The target was a DUF1508 domain-containing protein from Bacteroidota.

Target sequence: MILEFTDDEITPIHTKNMKREPTFEIARSRDKKYYWNLKASFGQVLLTSGIYSSKDNCIEGIVLSKESIKNSNFLPQQTTNGEYYIVQISIDCQFLSRSEFYSTKESMEIGLIAIKKCIPIADIFEIL

Starting binder sequence: SDEELVEAVLVSYLAFILQQIEKRKGNSPEVREQIEEIVREFIEADDEEAKEEILERAIDLLEQ

This is the structural model for those sequences.
Amino acid sequence: MILEFTDDEITPIHTKNMKREPTFEIARSRDKKYYWNLKASFGQVLLTSGIYSSKDNCIEGIVLSKESIKNSNFLPQQTTNGEYYIVQISIDCQFLSRSEFYSTKESMEIGLIAIKKCIPIADIFEIL
Amino acid sequence: SDEELVEAVLVSYLAFILQQIEKRKGNSPEVREQIEEIVREFIEADDEEAKEEILERAIDLLEQ
């Protein structure tokens, strides 16, 4: 993501396309299985799901993600390198998705707010 | 609603900008303190105009 930007190109507030709606995007894995990403309005991936064997199961995972938006459904985590991330779990404590990595607790806190604001309004979109 | 979309756009854009700040300027105590202040003010802000002003400040920090 950031490796494709030069310093001169980092001014997203000036782009005319910043107000796209967030989406749940369904994609294919290399082994022909399915997963989804929650993408913010400008394309940043906020959450990535696990792998599903069918598209129907993937869609069910999205519905479950939309139902799993209480604070107890989000588990803050830290890597051995000190990076922060969030795991989303269902009410049955099953893994649903993982956030991107954050360098600070504060950026993780904003990331979580973004996730919780985007999930309810994001429509499903397929990449074919 | 339109209000929900605007809130989602503002907060997700701030999340992106904060990550860019961390990548370009690192996470020294000074940078962390500035990020902490931005985050606290954003969460406490009552309206979209205040949130937009805080986002502009984050962008200015990124571009310094």
């Amino acid at each position: 993501m950031i490796l494709e930007f030069t310093d001169d190109e980092i001014t997203p507030i000036h782009t005319k396309n910043m107000k796209r709606e967030p989406t749940f995007e369904i994609a294919r894995s290399r082994d022909k299985k399915y997963y989804w990403n929650l993408k913010a309005s400008f394309g940043q991936v906020l959450l990535t799901s696990g792998i599903y064997s069918s598209k129907d199961n993937c869609i069910e995972g999205i519905v479950l993600s939309k139902e799993s938006i209480k604070n107890s459904n989000f588990l803050p985590q830290q890597t051995t390198n000190g990076e922060y991330y969030i795991v989303q779990i269902s009410i049955d404590c099953q893994f649903l998705s993982r956030s991107e990595f954050y360098s600070t607790k504060e950026s993780m806190e904003i990331g979580l707010i973004a996730i919780k604001k985007c999930i309810p309004i994001a429509d499903i979109f397929e990449i074919l | 609603s339109d209000e929900e979309l605007v809130e989602a756009v503002l907060v997700s854009y701030l999340a992106f900008i904060l990550q860019q700040i961390e990548k370009r300027k690192g996470n020294s105590p000074e940078v962390r303190e500035q990020i902490e202040e931005i985050v606290r003010e954003f969460i406490e802000a009552d309206d979209e105009e205040a949130k937009e002003e805080i986002l502009e400040r984050a962008i200015d920090l990124l571009e310094q």

All structures and binding effects described here were computed, not measured.

## Variant 1

L14V+E22V+K23A was made from the starting design, the first reference. Binder Leu14 had rested on target Ile110, Glu22 had hydrogen-bonded to target Ser103, Thr104 and Ser107, and Lys23 had no stable partner. The variant was expected to reduce affinity. The binder shifted, and although its Val14 still reached target Ile110, Val22 merely lay against target Ser103. Losing a carboxylate that suited those hydroxyl groups was a likely cost.

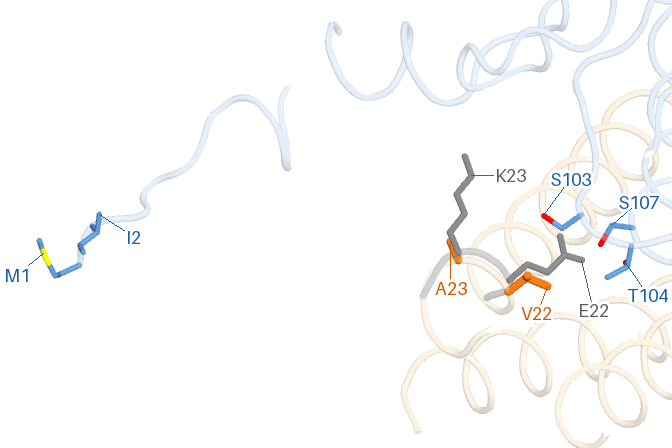
E22V+K23A near target Ser103, Thr104 and Ser107, with old side chains gray, new ones orange and target residues blue. In every panel, a dashed line is a polar contact in that particular model; the description keeps to bonds found in a majority of the models.

## Variant 2

Q19R+E22Y+N27Q replaced binder Gln19, which hydrogen-bonded to target Glu100 and touched Tyr102, along with the hydroxyl-binding Glu22 and loop residue Asn27, which grazed target Ser103 and Thr104. A large reduction in affinity was expected. Arg19 formed a salt bridge with target Glu100 and a hydrogen bond to Gln44, Tyr22 hydrogen-bonded only to target Thr104, and Gln27 met target Ser103. Binder Ala15 and Leu18 lost packing, so the larger residues may have kept the first helix from seating closely.

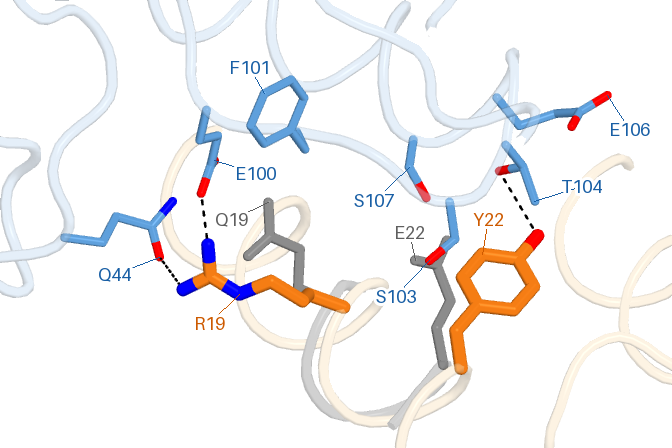
Q19R+E22Y with target Gln44, Glu100, Ser103, Thr104 and Ser107.

## Variant 3

L5Y+V11Y+V39L enlarged binder Leu5, which touched target Glu21; Val11, which sat on target Ile113, Ala114 and Lys117; and Val39, which met target Glu106 and Ile110. It was expected to reduce affinity sharply. Tyr5 hydrogen-bonded to the backbone of target Glu21 and Tyr11 kept the old partners, but the binder moved and its second helix lost packing against target Glu106 and Glu109. The extra bulk probably fitted poorly against the target helix.

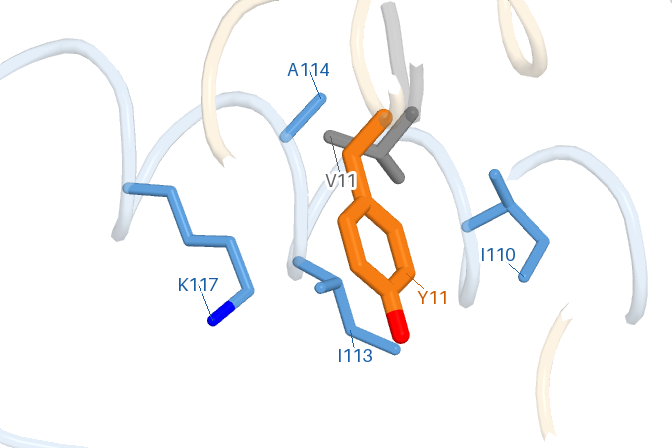
V11Y beside target Ile110, Ile113, Ala114 and Lys117.

## Variant 4

A15I+Q19I+K23E altered binder Ala15, which touched target Ile110, Gln19, the partner of target Glu100 and Tyr102, and the unengaged Lys23. Expected affinity fell steeply. The binder changed position, with Ile15 still on target Ile110 but neither Ile19 nor Glu23 holding a contact. Removing the glutamine's hydrogen bond plausibly hurt, and the beta-branched Ile15 may also have sat awkwardly.

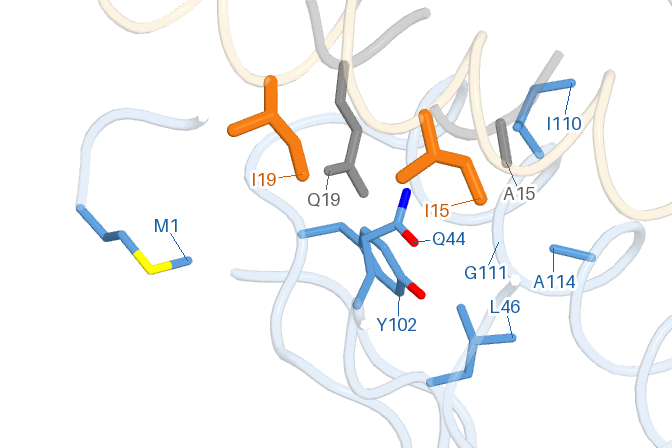
A15I+Q19I with target Gln44, Leu46, Tyr102 and Ile110.

## Variant 5

In V9I+V39A, binder Val9 had only brushed target Ser41, whereas Val39 had pressed on target Glu106 and Ile110. The pair was expected to enhance affinity and became the reference. Ile9 remained marginal and Ala39 kept the valine's partners, while binder Phe42 and Ile43 now reached target Ile110. A smaller residue at 39 may have let the second helix settle closer, although neither replacement was tested alone.

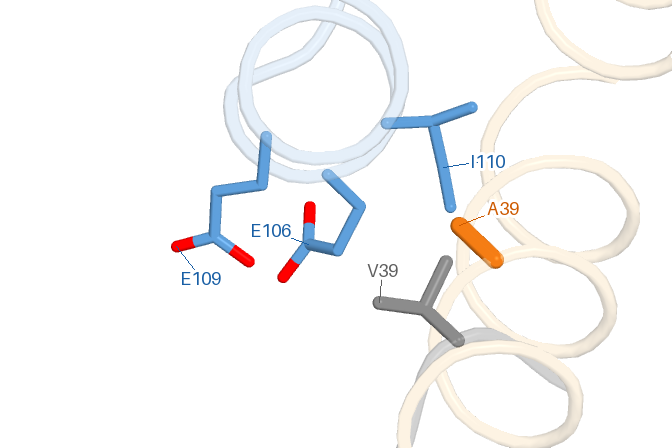
V39A facing target Glu106, Glu109 and Ile110.

## Variant 6

V11A+Y13A+A15L redistributed bulk along the first helix. Binder Val11 had contacted target Ile113, Ala114 and Lys117, Tyr13 had leaned on target Phe42, and Ala15 had skimmed target Ile110 and Gly111. This variant was expected to enhance affinity, and all its replacements were carried into the new reference.

Leu15 reached target Tyr102, Ser107 and Gly111, Ala11 stayed on target Ile113 and Ala114, and binder Ala13 and Phe16 met target Phe5. Glycine leaves a hollow on a helix surface, which the leucine probably filled while the alanines allowed a close approach. Their separate contributions remained unknown.

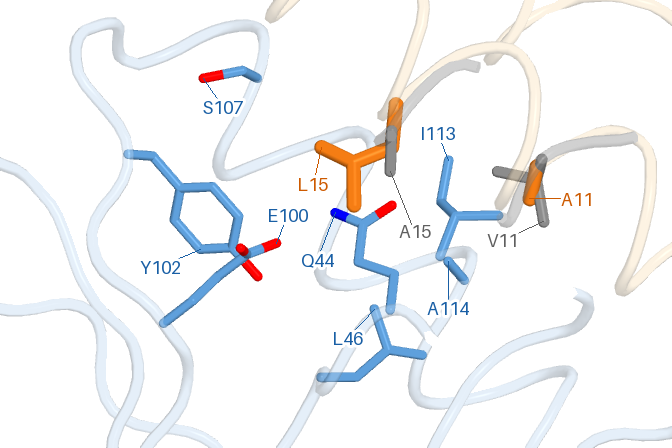
V11A+A15L with target Tyr102, Ser107, Ile113 and Ala114.

## Variant 7

E4V+S12V changed binder Glu4, which lay on target Ile121, and Ser12, which lightly touched target Ala40, Ala114 and Cys118. It was expected to reduce affinity greatly. Val4 kept its partner and Val12 packed against target Ala40 and Phe42, but binder Ala8 left target Cys118 and Ala13 left target Phe5. A branched residue at 12 may have wedged the surfaces apart.

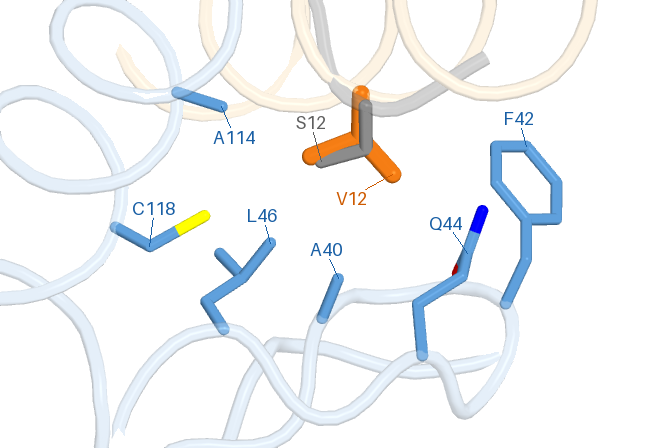
S12V among target Ala40, Phe42, Ala114 and Cys118.

## Variant 8

Before I17V+I43E+D46E, binder Ile17 touched target Ile10, Ile43 covered target Ile110 and Ile113, and Asp46 had no lasting contact. Expected affinity was essentially unchanged, so the reference stayed. Val17 and Glu46 were unengaged, while Glu43 kept target Ile113 but sat near the like-charged Glu109. A new salt bridge from binder Arg32 to target Glu106, and packing of binder Phe42 on target Ile113, may have offset the losses.

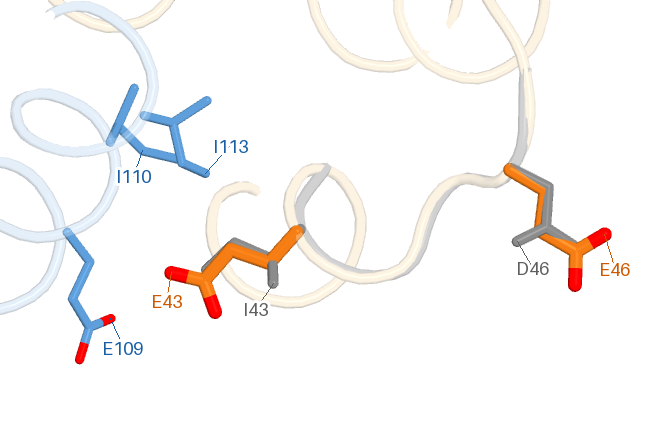
I43E+D46E with target Glu109, Ile110 and Ile113.

## Variant 9

E7A+I17V+E48G trimmed binder Glu7, which lay along target Lys117, Ile17, which met target Ile10, and Glu48, which had no steady partner. No appreciable change in affinity was expected, and the replacements were not kept. Ala7 still touched target Lys117, Val17 again lost its contact, and Gly48 made none. Neither the charge at 7 nor the contact at 17 seemed essential.

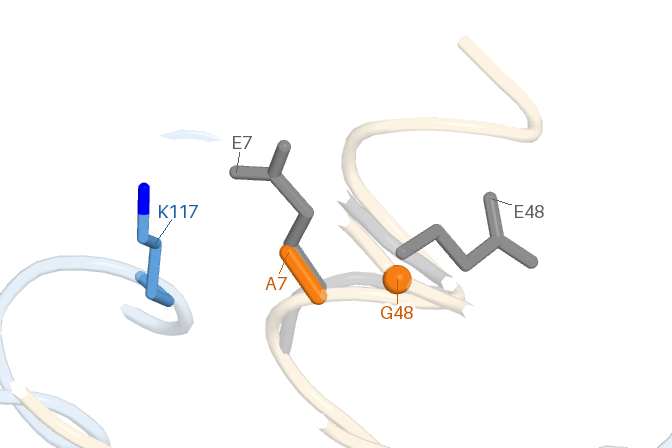
E7A+E48G, with target Lys117 drawn.

## Variant 10

L15N+Q20K+I59W replaced binder Leu15, seated on target Tyr102, Ser107 and Gly111, the unpartnered Gln20, and Ile59, which touched target Ile10. The combination was expected to reduce affinity. Asn15 hydrogen-bonded to target Gln44 and Glu100, while binder Gln19 lost its own bond to that Gln44. Lys20 grazed target Asp8, and Trp59 spread over target Ile10, Thr11 and Pro12. These new contacts probably could not repay the loss of the leucine's nonpolar packing.

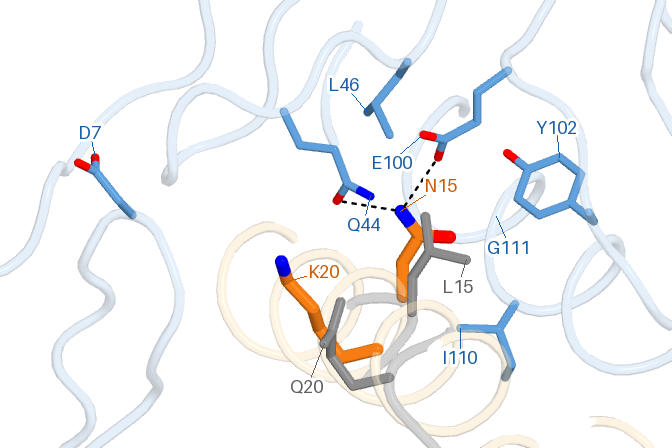
L15N+Q20K near target Gln44, Glu100, Tyr102 and Gly111.

## Variant 11

E36F+A39W+E63W put aromatics at binder Glu36, next to target Glu106; Ala39, on target Glu106 and Ile110; and Glu63, which had no regular contact. Affinity was expected to drop substantially. Phe36 and Trp39 both found target Ile110, and Trp63 lay across target Ile10 to Pro12. However, the binder was displaced, and its Ala11 left target Ile113 and Ala114. Bulk at 39 was a plausible cause.

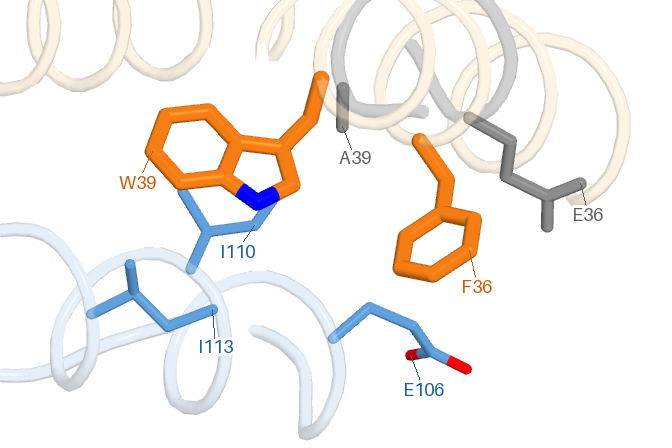
E36F+A39W with target Glu106, Ile110 and Ile113, the old binder overlaid on the variant's pose.

## Variant 12

E36A+I43E removed binder Glu36 from beside target Glu106 and again replaced Ile43, which covered target Ile110 and Ile113. Reduced affinity was expected. Ala36 still touched target Glu106, though binder Ile35 no longer did, and Glu43 gave up target Ile110 and approached Glu109. The compensating contacts of variant 8 did not appear, which may explain why an acid at 43 was tolerated there but this pair was not.

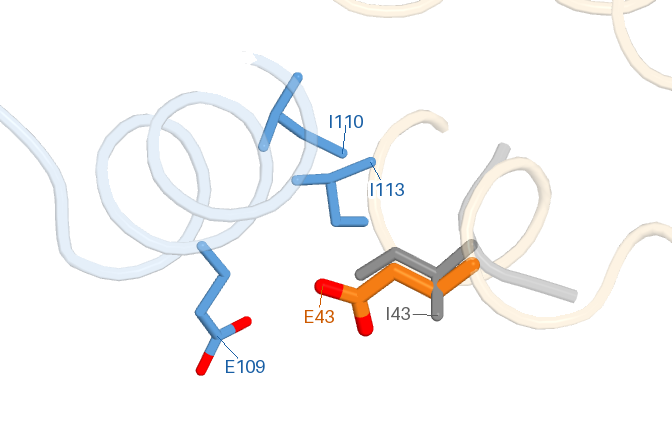
I43E beside target Glu109, Ile110 and Ile113.

## Variant 13

S12Y+E36N+A39K changed binder Ser12, close to target Ala40, Ala114 and Cys118, together with Glu36 and Ala39, both against target Glu106. It was expected to reduce affinity severely. No reliable binding arrangement emerged, so contacts could not explain the result. Crowding at 12 and 39 would fit the earlier variants.

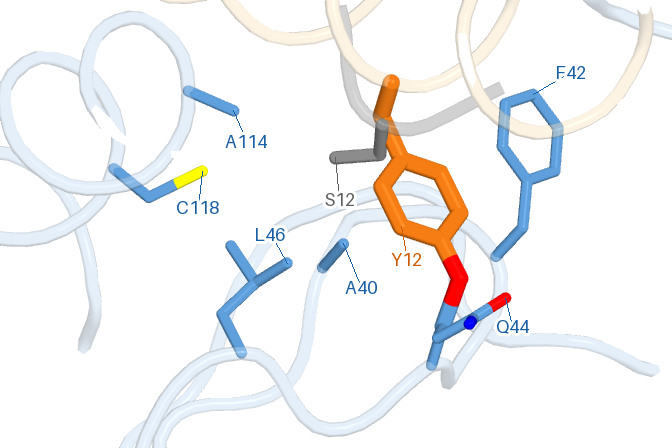
S12Y with target Ala40, Phe42, Ala114 and Cys118.

## Variant 14

E7A+L62K revisited binder Glu7, on target Lys117, and replaced Leu62, which lacked a consistent target contact. Affinity was expected to stay about level, and the reference was retained. Ala7 kept its partner and Lys62 brushed target Glu9 and Ile10. Binder Ile59 gained target Pro12 while the first helix lost contacts with target Phe5 and Ile10, suggesting that this edge could rearrange at little cost.

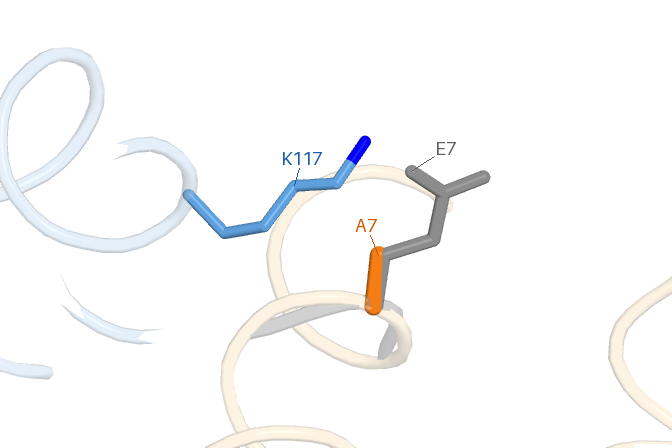
E7A next to target Lys117.

## Variant 15

E36K+E56N reversed the charge of binder Glu36, beside target Glu106, and neutralized Glu56, which touched target Met1. Expected affinity hardly moved, and neither replacement was adopted. Lys36 lay against target Glu106 without a salt bridge, and Asn56 only skimmed target Met1. The apparent repulsion at 36 was probably minor, unless the replacements cancelled each other.

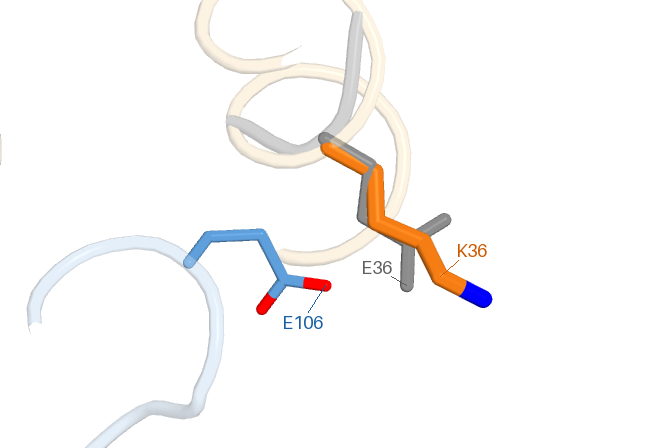
E36K next to target Glu106.

## Variant 16

A8V+S12H+I43W enlarged binder Ala8, on target Lys117 and Cys118; Ser12, near target Ala40, Ala114 and Cys118; and Ile43, on target Ile110 and Ile113. A large loss of affinity was expected. The binder could not be placed with confidence, leaving no contacts to interpret, though overfilling around 8 and 12 was a reasonable guess.

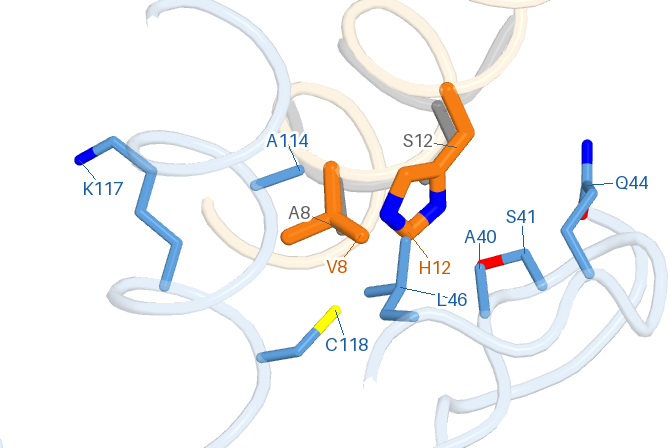
A8V+S12H among target Ala40, Ala114, Lys117 and Cys118.

## The final design and what the predictions favored

The best design was variant 6, carrying V9I+V11A+Y13A+A15L+V39A relative to the start, and it was expected to enhance affinity greatly over that design.

Final sequence: SDEELVEAILASALLFILQQIEKRKGNSPEVREQIEEIAREFIEADDEEAKEEILERAIDLLEQ

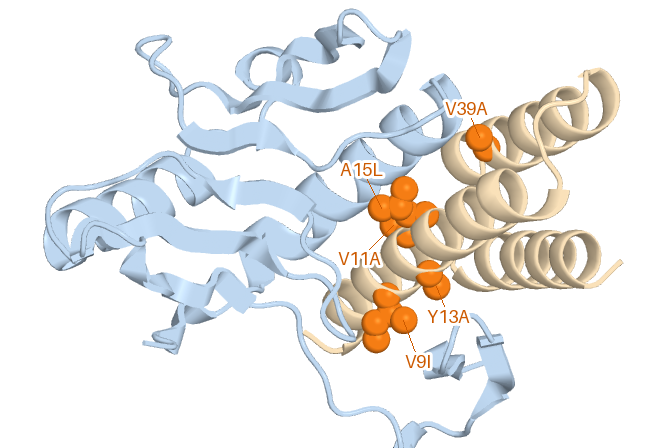
The final complex, with the target pale blue, the binder pale orange and side chains that differ from the start as orange spheres.

The predictions favored close, mostly nonpolar packing against the target helix running from Glu106 to Ile121. Binder Leu14, Leu18, Ala39, Phe42 and Ile43 gathered around target Ile110, and leucine at binder position 15 reached target Tyr102 and Gly111. Small residues were preferred at binder positions 8, 11, 12 and 39. Every variant that enlarged one of them had much lower predicted affinity, though always alongside other replacements.

The favored polar contacts were from binder Gln19 to target Gln44 and Glu100, and from binder Glu22 to target Ser103 and Thr104. The third helix added contacts with target Met1, Leu3 and Ile10, while binder positions 7, 17, 56 and 62 appeared tolerant of the replacements tried. The predictions argued against bulk at the tight positions, a polar residue at 15, replacing the hydrogen-bonding residues at 19 and 22 and, less firmly, an acid at 43 beside target Glu109.